# Reading the interface of a minibinder for a bacterial DUF1805 protein

The binder covers a surface of this DUF1805 domain-containing protein built from several strands, their neighbouring loops and a short helical stretch. Aromatic and aliphatic side chains mix there with polar and charged ones.

Target sequence: MGRRAVAVGSGLGGGREMPAGACRAAGVWGMEARGRRGRIKEDCSRRRQLSRRSPIMALPHSENRTLEFDGGQAIGTTHQWPGGQYCAIHTANGLVGCGIYDIRSANEFSLAVAIARGTPAKPLREPEDLFDAKILEVSNAAEALGVKTGMTGREAVETLLAAK

Starting binder, 88 residues: HLIDESFSHNLDILIYLLMSGNYKELLKRLLSLAFDEKLRKIVKRRFKKFPKAMKKAKNEKQKQYPIQKIISFIILFQLAVVKAKAKQ

Here is the predicted structure of the unmutated complex.
């Protein structure tokens, strides 16, 4: 699963986010942890092939959990796949997500989406990591509900929960 | 809430089809979720662009953004479908 700089084409990636999207954490793409078995270059290539499973054959995995906020319940999610992991907090009115979410797609579907980005020092891996993260982008629908850049993820979730 | 085990299970299947390169089955499933012609057109347009972007990518690093973009689309598309069904 390649990496990522902005691709040669101008329509990819948007250009301002960190490489590989803001959901990238040190080791977040480490859903390849199984891929490191039998890894080492000094290993006999035959042994490596026999003793490891391909990272691309690892199954995607999702977890959901209920989170409690002042305005009510929301659902925290994680989804993992070879080369990636993301997290989000969903309400009935919209979501706060990590940097894999694409505001352009959110606007195309008229979905309220607020995007937070992590840093190498504070990566976004689990829904709870979004609580103190700074919102950097908001979709048109999220803005209409009162979500603003500069909010914390917790503030954005509370704003979405309070919307009618 | 709109996000339940069924949503997550279906999303895992869609991402698996993407990661395994089974784009024909992925497209078929996305089109089956598209309940109107507007959504079908959006899905078809995105699946014309994604293979082209993957062919233009010269290395694994350049493939990462088309993959991220299509995953974002898949997640938000499924959410949009589920939200629309909940209004019925």
């Amino acid at each position: 699963m390649g990496r990522r700089a902005v691709a040669v084409g101008s329509g990819l990636g948007g250009g301002r986010e960190m490489p590989a999207g803001a959901c990238r954490a040190a080791g977040v793409w480490g859903m390849e942890a199984r891929g490191r078995r039998g890894r080492i270059k000094e290993d006999c290539s035959r042994r490596r092939q026999l003793s490891r499973r391909s990272p691309i054959m690892a199954l995607p995995h999702s977890e959901n959990r209920t989170l409690e906020f002042d305005g009510g319940q929301a659902i925290g999610t994680t989804h993992q796949w070879p080369g990636g992991q993301y997290c989000a907090i969903h309400t009935a009115n919209g979501l706060v997500g990590c940097g894999i979410y694409d505001i352009r797609s959110a606007n195309e579907f008229s979905l309220a989406v607020a995007i937070a980005r992590g840093t190498p020092a504070k990566p976004l891996r689990e829904p709870e990591d979004l609580f103190d993260a700074k919102i950097l982008e908001v979709s048109n629908a999220a803005e209409a509900l009162g979500v603003k850049t500069g909010m914390t993820g917790r503030e954005a979730v509370e704003t979405l929960l309070a919307a009618k | 809430h709109l996000i339940d085990e069924s949503f997550s299970h279906n999303l895992d299947i869609l991402i698996y089809l993407l990661m395994s390169g089974n784009y024909k089955e992925l497209l078929k499933r996305l089109l089956s979720l598209a309940f109107d012609e507007k959504l079908r057109k959006i899905v078809k347009r995105r699946f014309k662009k994604f293979p082209k972007a993957m062919k233009k990518a010269k290395n694994e690093k350049q493939k990462q953004y088309p993959i991220q973009k299509i995953i974002s689309f898949i997640i938000l598309f499924q959410l949009a479908v589920v939200k629309a069904k909940a209004k019925q």

All structures and binding outcomes here come from computation, and none from experiment. Each mutant is built from the running best and compared with it. Changes are always in the binder, and target residues are marked as such.

## Helices 3 and 4

Problem. Glutamate 60 goes to glutamine and lysine 61 to glutamate. Neither original helix 4 residue has a steady target contact. What follows?

Solution. The mutant is about level by the score, so the starting design stays. The new residues make no steady contact either, which probably explains the indifference, although the pose shifts.

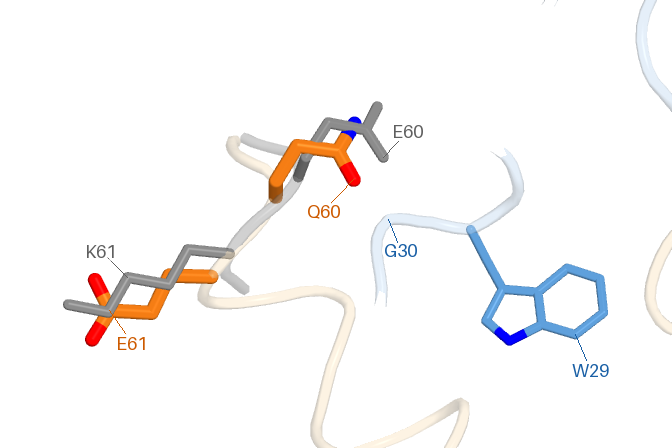
Glutamate 60 to glutamine and lysine 61 to glutamate with target Trp29 and Gly30, the old binder laid onto the new pose (old side chains gray, new orange, target blue). In every panel, a dashed line is a polar contact in that particular model; a bond that most other predictions lack is treated as absent in the text.

Problem. In helix 4, leucine 76 goes to isoleucine and phenylalanine 77 to methionine. Leu76 rests against target Tyr101, Ser105, Ala106, Phe109 and Leu111, and Phe77 against target Phe109. How does the mutant compare?

Solution. It is inferior by the score and is dropped. Ile76 misses target Leu111, and Met77 only grazes target Phe109. A poorer fit to this hydrophobic patch is plausible, from either change.

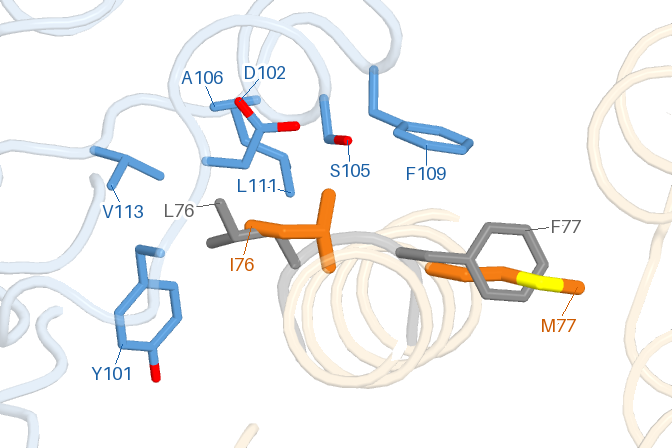
Leucine 76 to isoleucine and phenylalanine 77 to methionine, with target Tyr101, Phe109 and Leu111.

Problem. Arginine 45 goes to histidine and glutamine 62 to glutamate. Arg45, in helix 3, forms a salt bridge with target Glu108, while Gln62 has no steady partner. What happens?

Solution. The score is essentially unchanged, and the running best stands. Neither new residue holds a target contact. The lost bridge seems dispensable, perhaps because binder Arg46 also pairs with target Glu108.

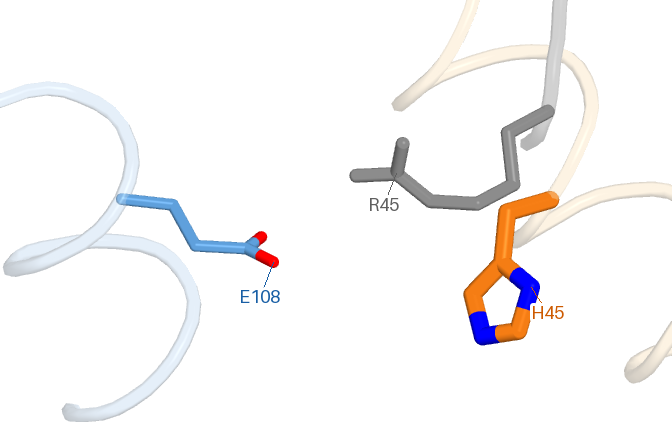
Arginine 45 to histidine, with target Glu108.

## Helix 1 and the target's strands

Problem. Serine 8 goes to alanine and isoleucine 67 to glutamate. Ser8 hydrogen-bonds to target Asn64, and Ile67 makes no lasting contact. What is the effect?

Solution. The two designs are comparable by the score, so neither change is kept. Ala8 trades the hydrogen bond for packing on target Ser62, and Glu67 finds no partner. That bond appears to matter little.

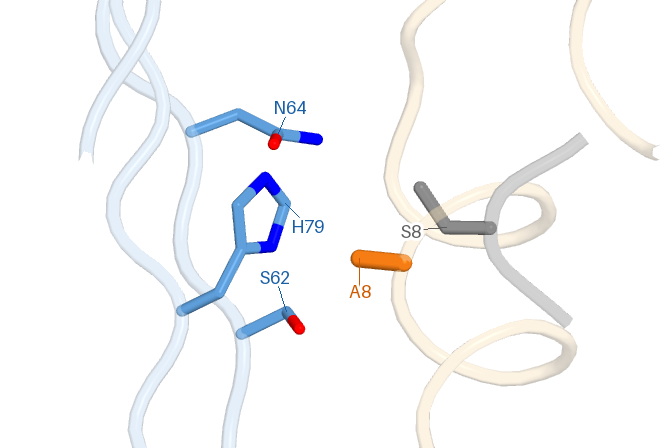
Serine 8 to alanine, with target Ser62, Asn64 and His79.

Problem. Serine 8 goes to asparagine and aspartate 12 to phenylalanine. Ser8 bonds to target Asn64; Asp12 lies against target Pro60 and His61 and hydrogen-bonds to target Ser62. How does this pair fare?

Solution. Superior by the score, this mutant becomes the running best. Asn8 hydrogen-bonds to both target Ser62 and Asn64, while Phe12 covers target Pro60, His61 and Ser62. The amide's extra reach may help, as may removing a charge beside the proline, but the contributions cannot be separated.

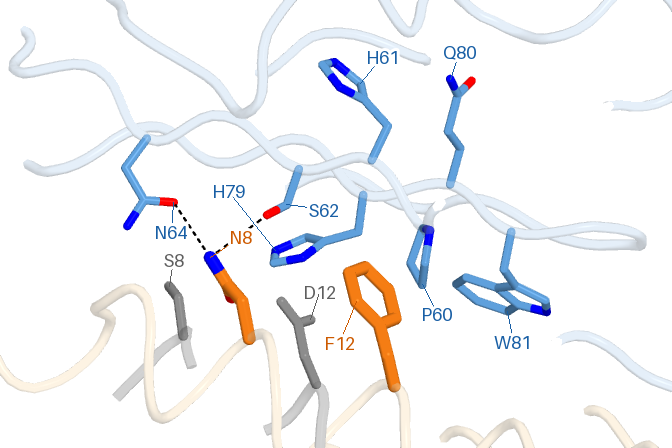
Serine 8 to asparagine and aspartate 12 to phenylalanine, with target Pro60, His61, Ser62 and Asn64.

## Around target Tyr101 and Phe109

Problem. Isoleucine 42 goes to arginine and serine 72 to asparagine. Ile42, in helix 3, touches target Phe109. Ser72, in helix 4, lies on target Tyr101 and hydrogen-bonds to the backbone of target Ile100 and Asp102. What results?

Solution. The mutant is far inferior by the score and is discarded. Arg42 leaves target Phe109 for a salt bridge with target Glu108. Asn72 bonds to target Ser105 and the Asp102 backbone, while binder Lys69 loses its bridge to target Asp102. Lost hydrophobic cover or crowding at position 72 may outweigh the new polar contacts.

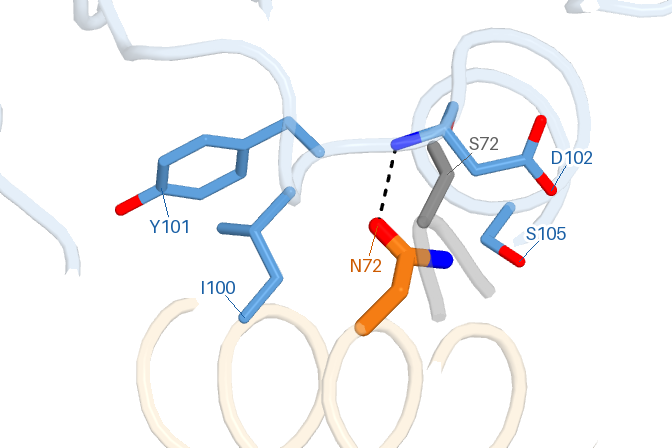
Serine 72 to asparagine, with target Ile100, Tyr101, Asp102 and Ser105.

Problem. Lysine 49 goes to arginine and leucine 76 to valine. Lys49 sits near the like charge of target Arg104, and Leu76 spans the patch from target Tyr101 to Leu111. Where does the mutant rank?

Solution. By the score it is inferior, and the running best remains. Arg49 has no steady contact, and Val76 reaches only target Ser105 and Phe109. Like isoleucine, valine branches close to the backbone and may fill this site poorly.

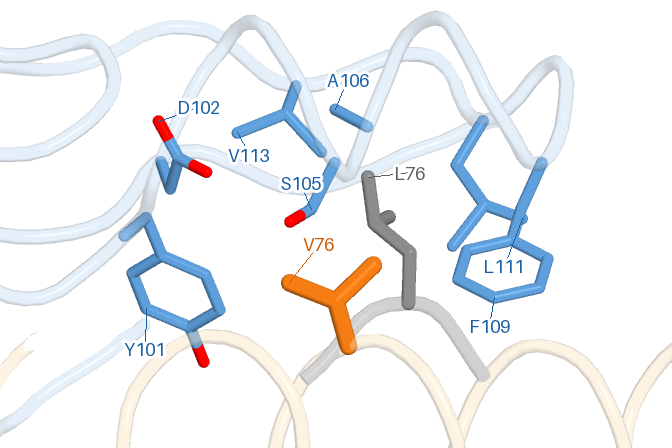
Leucine 76 to valine, with target Tyr101, Ser105, Phe109 and Leu111.

Problem. Isoleucine 3 goes to valine and serine 72 to glycine. Ile3, in the N-terminal loop, touches target His90 and bonds through its backbone to target Asn64. Ser72 bonds to the target backbone around Tyr101. What do the smaller residues do?

Solution. They leave the score much as it was and are not retained. Val3 preserves both contacts, whereas Gly72 merely brushes target Ile100 and Asp102. Set beside the asparagine mutant, this suggests that smallness matters more at position 72 than hydrogen bonding.

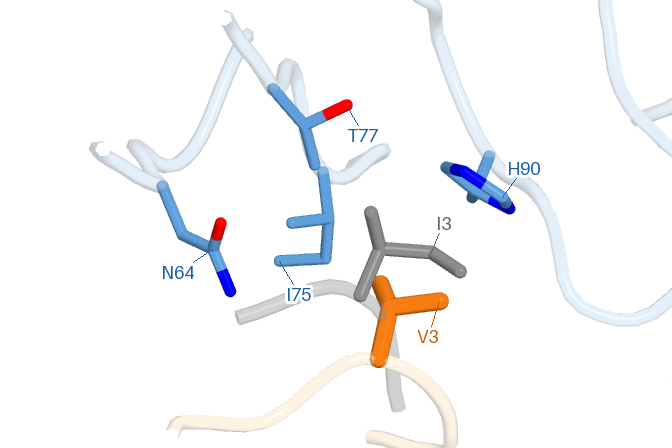
Isoleucine 3 to valine, with target Asn64, Ile75, Thr77 and His90.

Problem. Phenylalanine 12 goes to tryptophan and leucine 76 to phenylalanine. Phe12 covers target Pro60, His61 and Ser62, and Leu76 sits between target Tyr101 and Phe109. What do the larger rings do?

Solution. The result is inferior by the score, by a wide margin, and is set aside. Trp12 extends to target His79 and Trp81, and Phe76 to target Val113. However, binder Leu11 loses target Tyr86, and binder Ser72 its bond to target Ile100. Either ring may wedge neighbouring contacts apart.

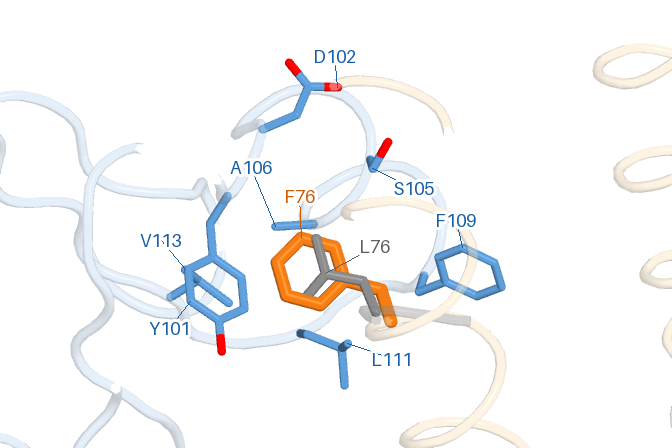
Leucine 76 to phenylalanine, with target Tyr101, Phe109, Leu111 and Val113.

## Along target Trp81, Tyr86 and His90

Problem. Isoleucine 15 goes to leucine and lysine 83 to glycine. Ile15, in helix 1, contacts target Trp29 and Trp81; Lys83, in helix 4, leans on target Leu111. What is the outcome?

Solution. This mutant is inferior by the score and goes no further. Leu15 keeps only target Trp81, and Gly83 loses steady contact. Reduced packing could be responsible, as could glycine's tendency to loosen helices.

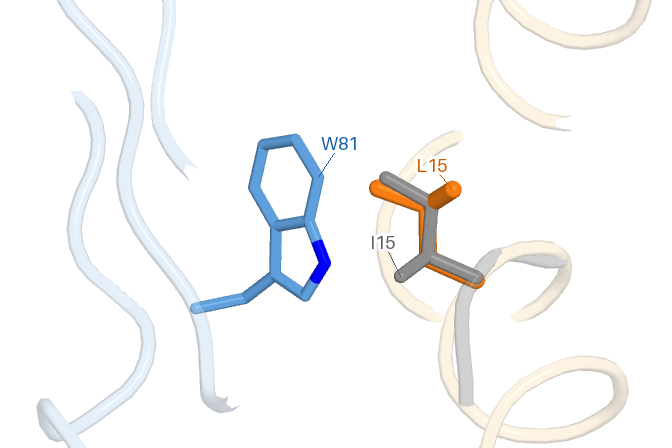
Isoleucine 15 to leucine with target Trp81, the old binder laid onto the new pose.

Problem. Isoleucine 3 goes to leucine and leucine 79 to phenylalanine. Ile3 meets target Asn64 and His90, and Leu79, in helix 4, touches target Leu111. How do they compare?

Solution. The score rates the mutant far inferior, so the running best holds. Leu3 adds target Ile75, and Phe79 adds target His90. Both now press on that histidine, so crowding is possible, but the contacts do not clearly explain such a large fall.

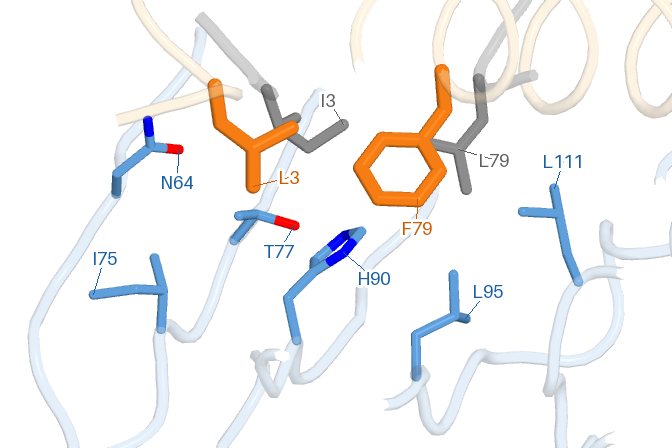
Isoleucine 3 to leucine and leucine 79 to phenylalanine, with target Ile75, His90 and Leu111.

Problem. Arginine 29 goes to tyrosine and isoleucine 75 to aspartate. Arg29, in helix 2, has no steady partner. Binder Ile75, in helix 4, nestles against target Tyr86, Ile100 and Tyr101. What follows?

Solution. The mutant is superior by the score, and both changes enter the running best. Asp75 hydrogen-bonds to both target tyrosines, whose hydroxyls suit a carboxylate. Helix 1 also resettles, bringing Phe12 onto target Leu59 and Pro60. Tyr29 makes no steady contact, so Asp75 is the likelier cause, though it is never tested alone.

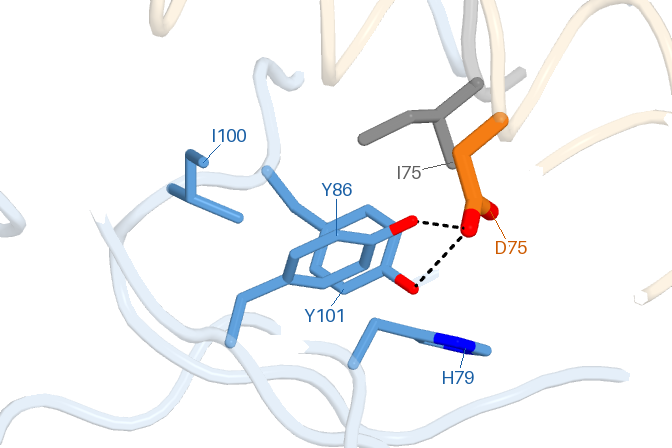
Isoleucine 75 to aspartate, with target Tyr86, Ile100 and Tyr101.

Problem. Isoleucine 3 goes to phenylalanine and leucine 79 to glutamine. Ile3 still meets target Asn64 and His90, and Leu79 target Leu111. What happens?

Solution. The pair proves inferior by the score and is not kept. Phe3 spreads over target Ile75, Thr77 and His90 but loses the backbone bond to target Asn64. Gln79 only skims its neighbours, including target Leu95 and Leu111. The ring may displace the loop, or the amide may suit those leucines poorly.

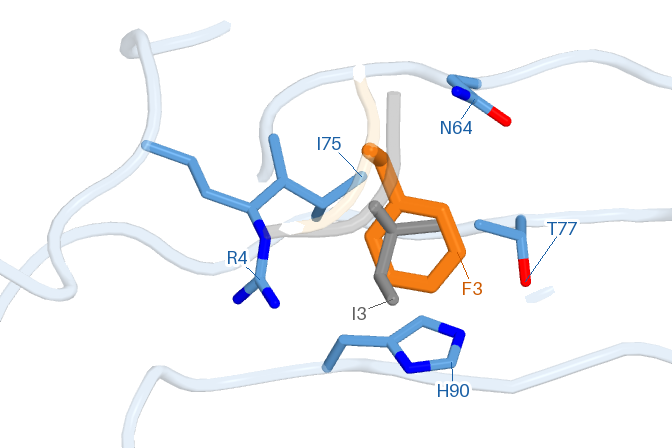
Isoleucine 3 to phenylalanine, with target Asn64, Ile75, Thr77 and His90.

Problem. Isoleucine 71 goes to phenylalanine and aspartate 75 to histidine. Ile71, in helix 4, contacts target Trp81, Tyr86 and Ile100, and Asp75 bonds to target Tyr86 and Tyr101. How does the mutant fare?

Solution. It is much inferior by the score, leaving the running best in place. Phe71 loses target Ile100, and His75 hydrogen-bonds only to target Tyr101. Binder Ile3 and Leu11 also lose contacts. Two rings a helical turn apart may be too bulky here.

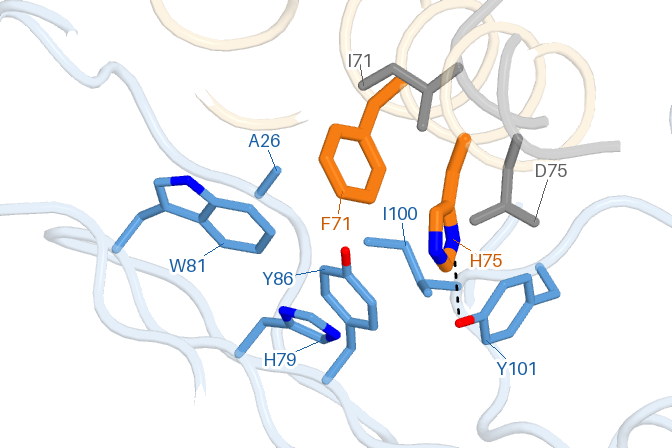
Isoleucine 71 to phenylalanine and aspartate 75 to histidine, with target Trp81, Tyr86, Ile100 and Tyr101.

## The loops at target Pro60 and Ile100

Problem. Phenylalanine 12 goes to methionine and glutamine 64 to methionine. Phe12 lies on target Leu59 and Pro60, while Gln64 has no regular contact. What is the effect?

Solution. The score barely moves, and the running best stays. Met12 lies along target Pro60, His61, Ser62 and His79, and Met64 just brushes target Gly83. A flexible chain apparently serves as well as the ring.

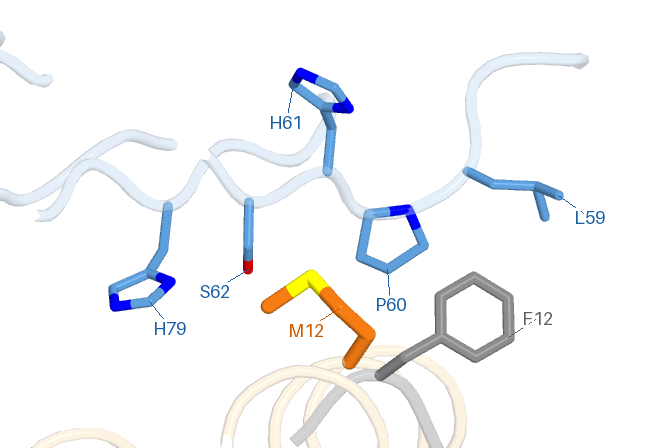
Phenylalanine 12 to methionine, with target Leu59, Pro60, Ser62 and His79.

Problem. Arginine 46 goes to threonine and glutamine 68 to asparagine. Arg46 hydrogen-bonds to target Ser105 and pairs with target Glu108; Gln68 touches target Ile100. What results?

Solution. The designs are roughly tied by the score, so nothing is carried forward. Thr46 loses both interactions, while Asn68 keeps its contact. Again one arginine seems expendable, perhaps because the other remains.

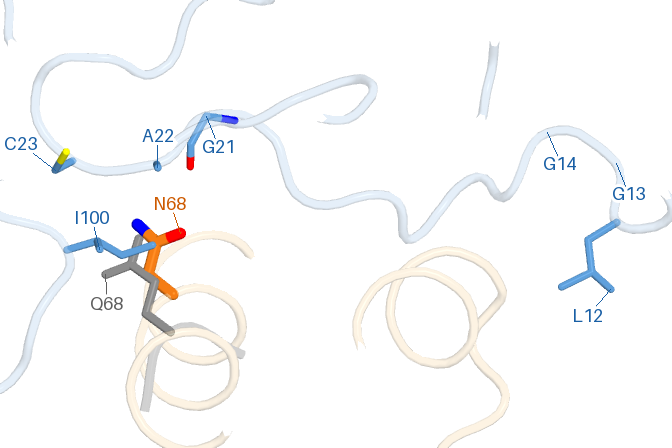
Glutamine 68 to asparagine, with target Ile100.

Problem. Phenylalanine 12 goes to asparagine and glutamine 68 to glutamate. Phe12 covers target Leu59 and Pro60, and Gln68 touches target Ile100. Where does this mutant rank?

Solution. It is on a par by the score and is not adopted. Asn12 touches target Pro60 and hydrogen-bonds to target Ser62, while Glu68 stays on target Ile100. Position 12 evidently needs no hydrophobic residue, so the earlier gain may owe more to Asn8 or to removing aspartate's charge.

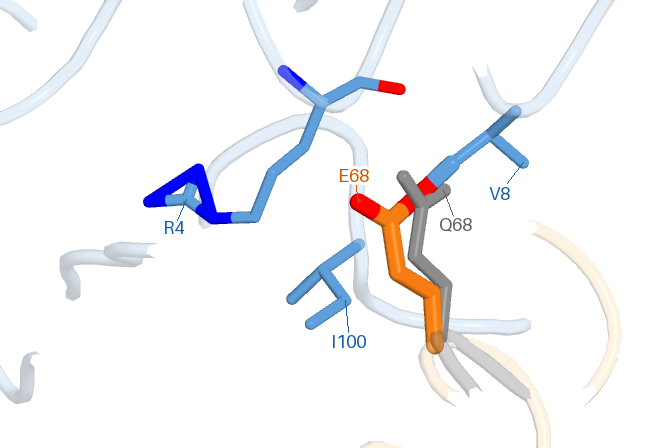
Glutamine 68 to glutamate with target Arg4, Val8 and Ile100, the old binder laid onto the new pose.

## What this target wants

The best design overall carries serine 8 to asparagine, aspartate 12 to phenylalanine, arginine 29 to tyrosine and isoleucine 75 to aspartate. It is superior to the start by the score, and its interface is predicted with confidence.

Final binder: HLIDESFNHNLFILIYLLMSGNYKELLKYLLSLAFDEKLRKIVKRRFKKFPKAMKKAKNEKQKQYPIQKIISFIDLFQLAVVKAKAKQ

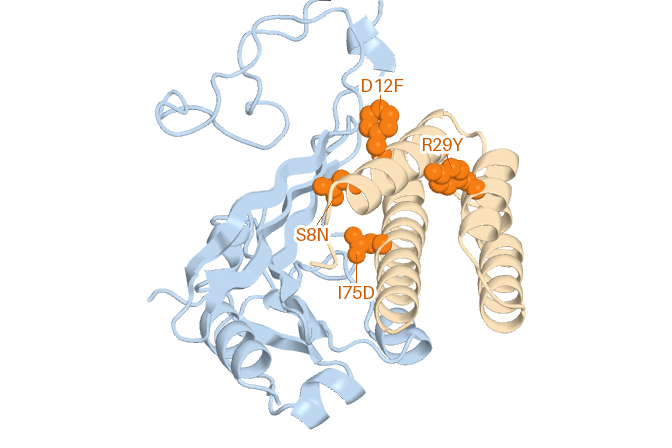
The whole final complex, with the target pale blue, the binder pale orange and side chains that differ from the start as orange spheres.

Because changes come in pairs and every mutant shifts the pose, advice on single positions is inference. In helix 4, the predictions favor leucine at 76, a carboxylate at 75 between target Tyr86 and Tyr101, a small residue at 72, and aliphatic side chains at 71 and 79. Binder Ile42 and Phe77 add hydrophobic cover on target Phe109.

Across the interface, they favor isoleucine or valine at 3, asparagine at 8 beside target Ser62 and Asn64, and isoleucine at 15 against target Trp81. Position 12 accepts phenylalanine, methionine or asparagine, position 68 tolerates several polar residues, and either arginine facing target Glu108 can go.

The predictions disfavor trimming hydrophobic contacts around target Phe109 and Leu111, and introducing rings at binder positions 3, 71, 75, 76 or 79. On this surface, a side chain that touches more of the target often comes with a poorer predicted fit.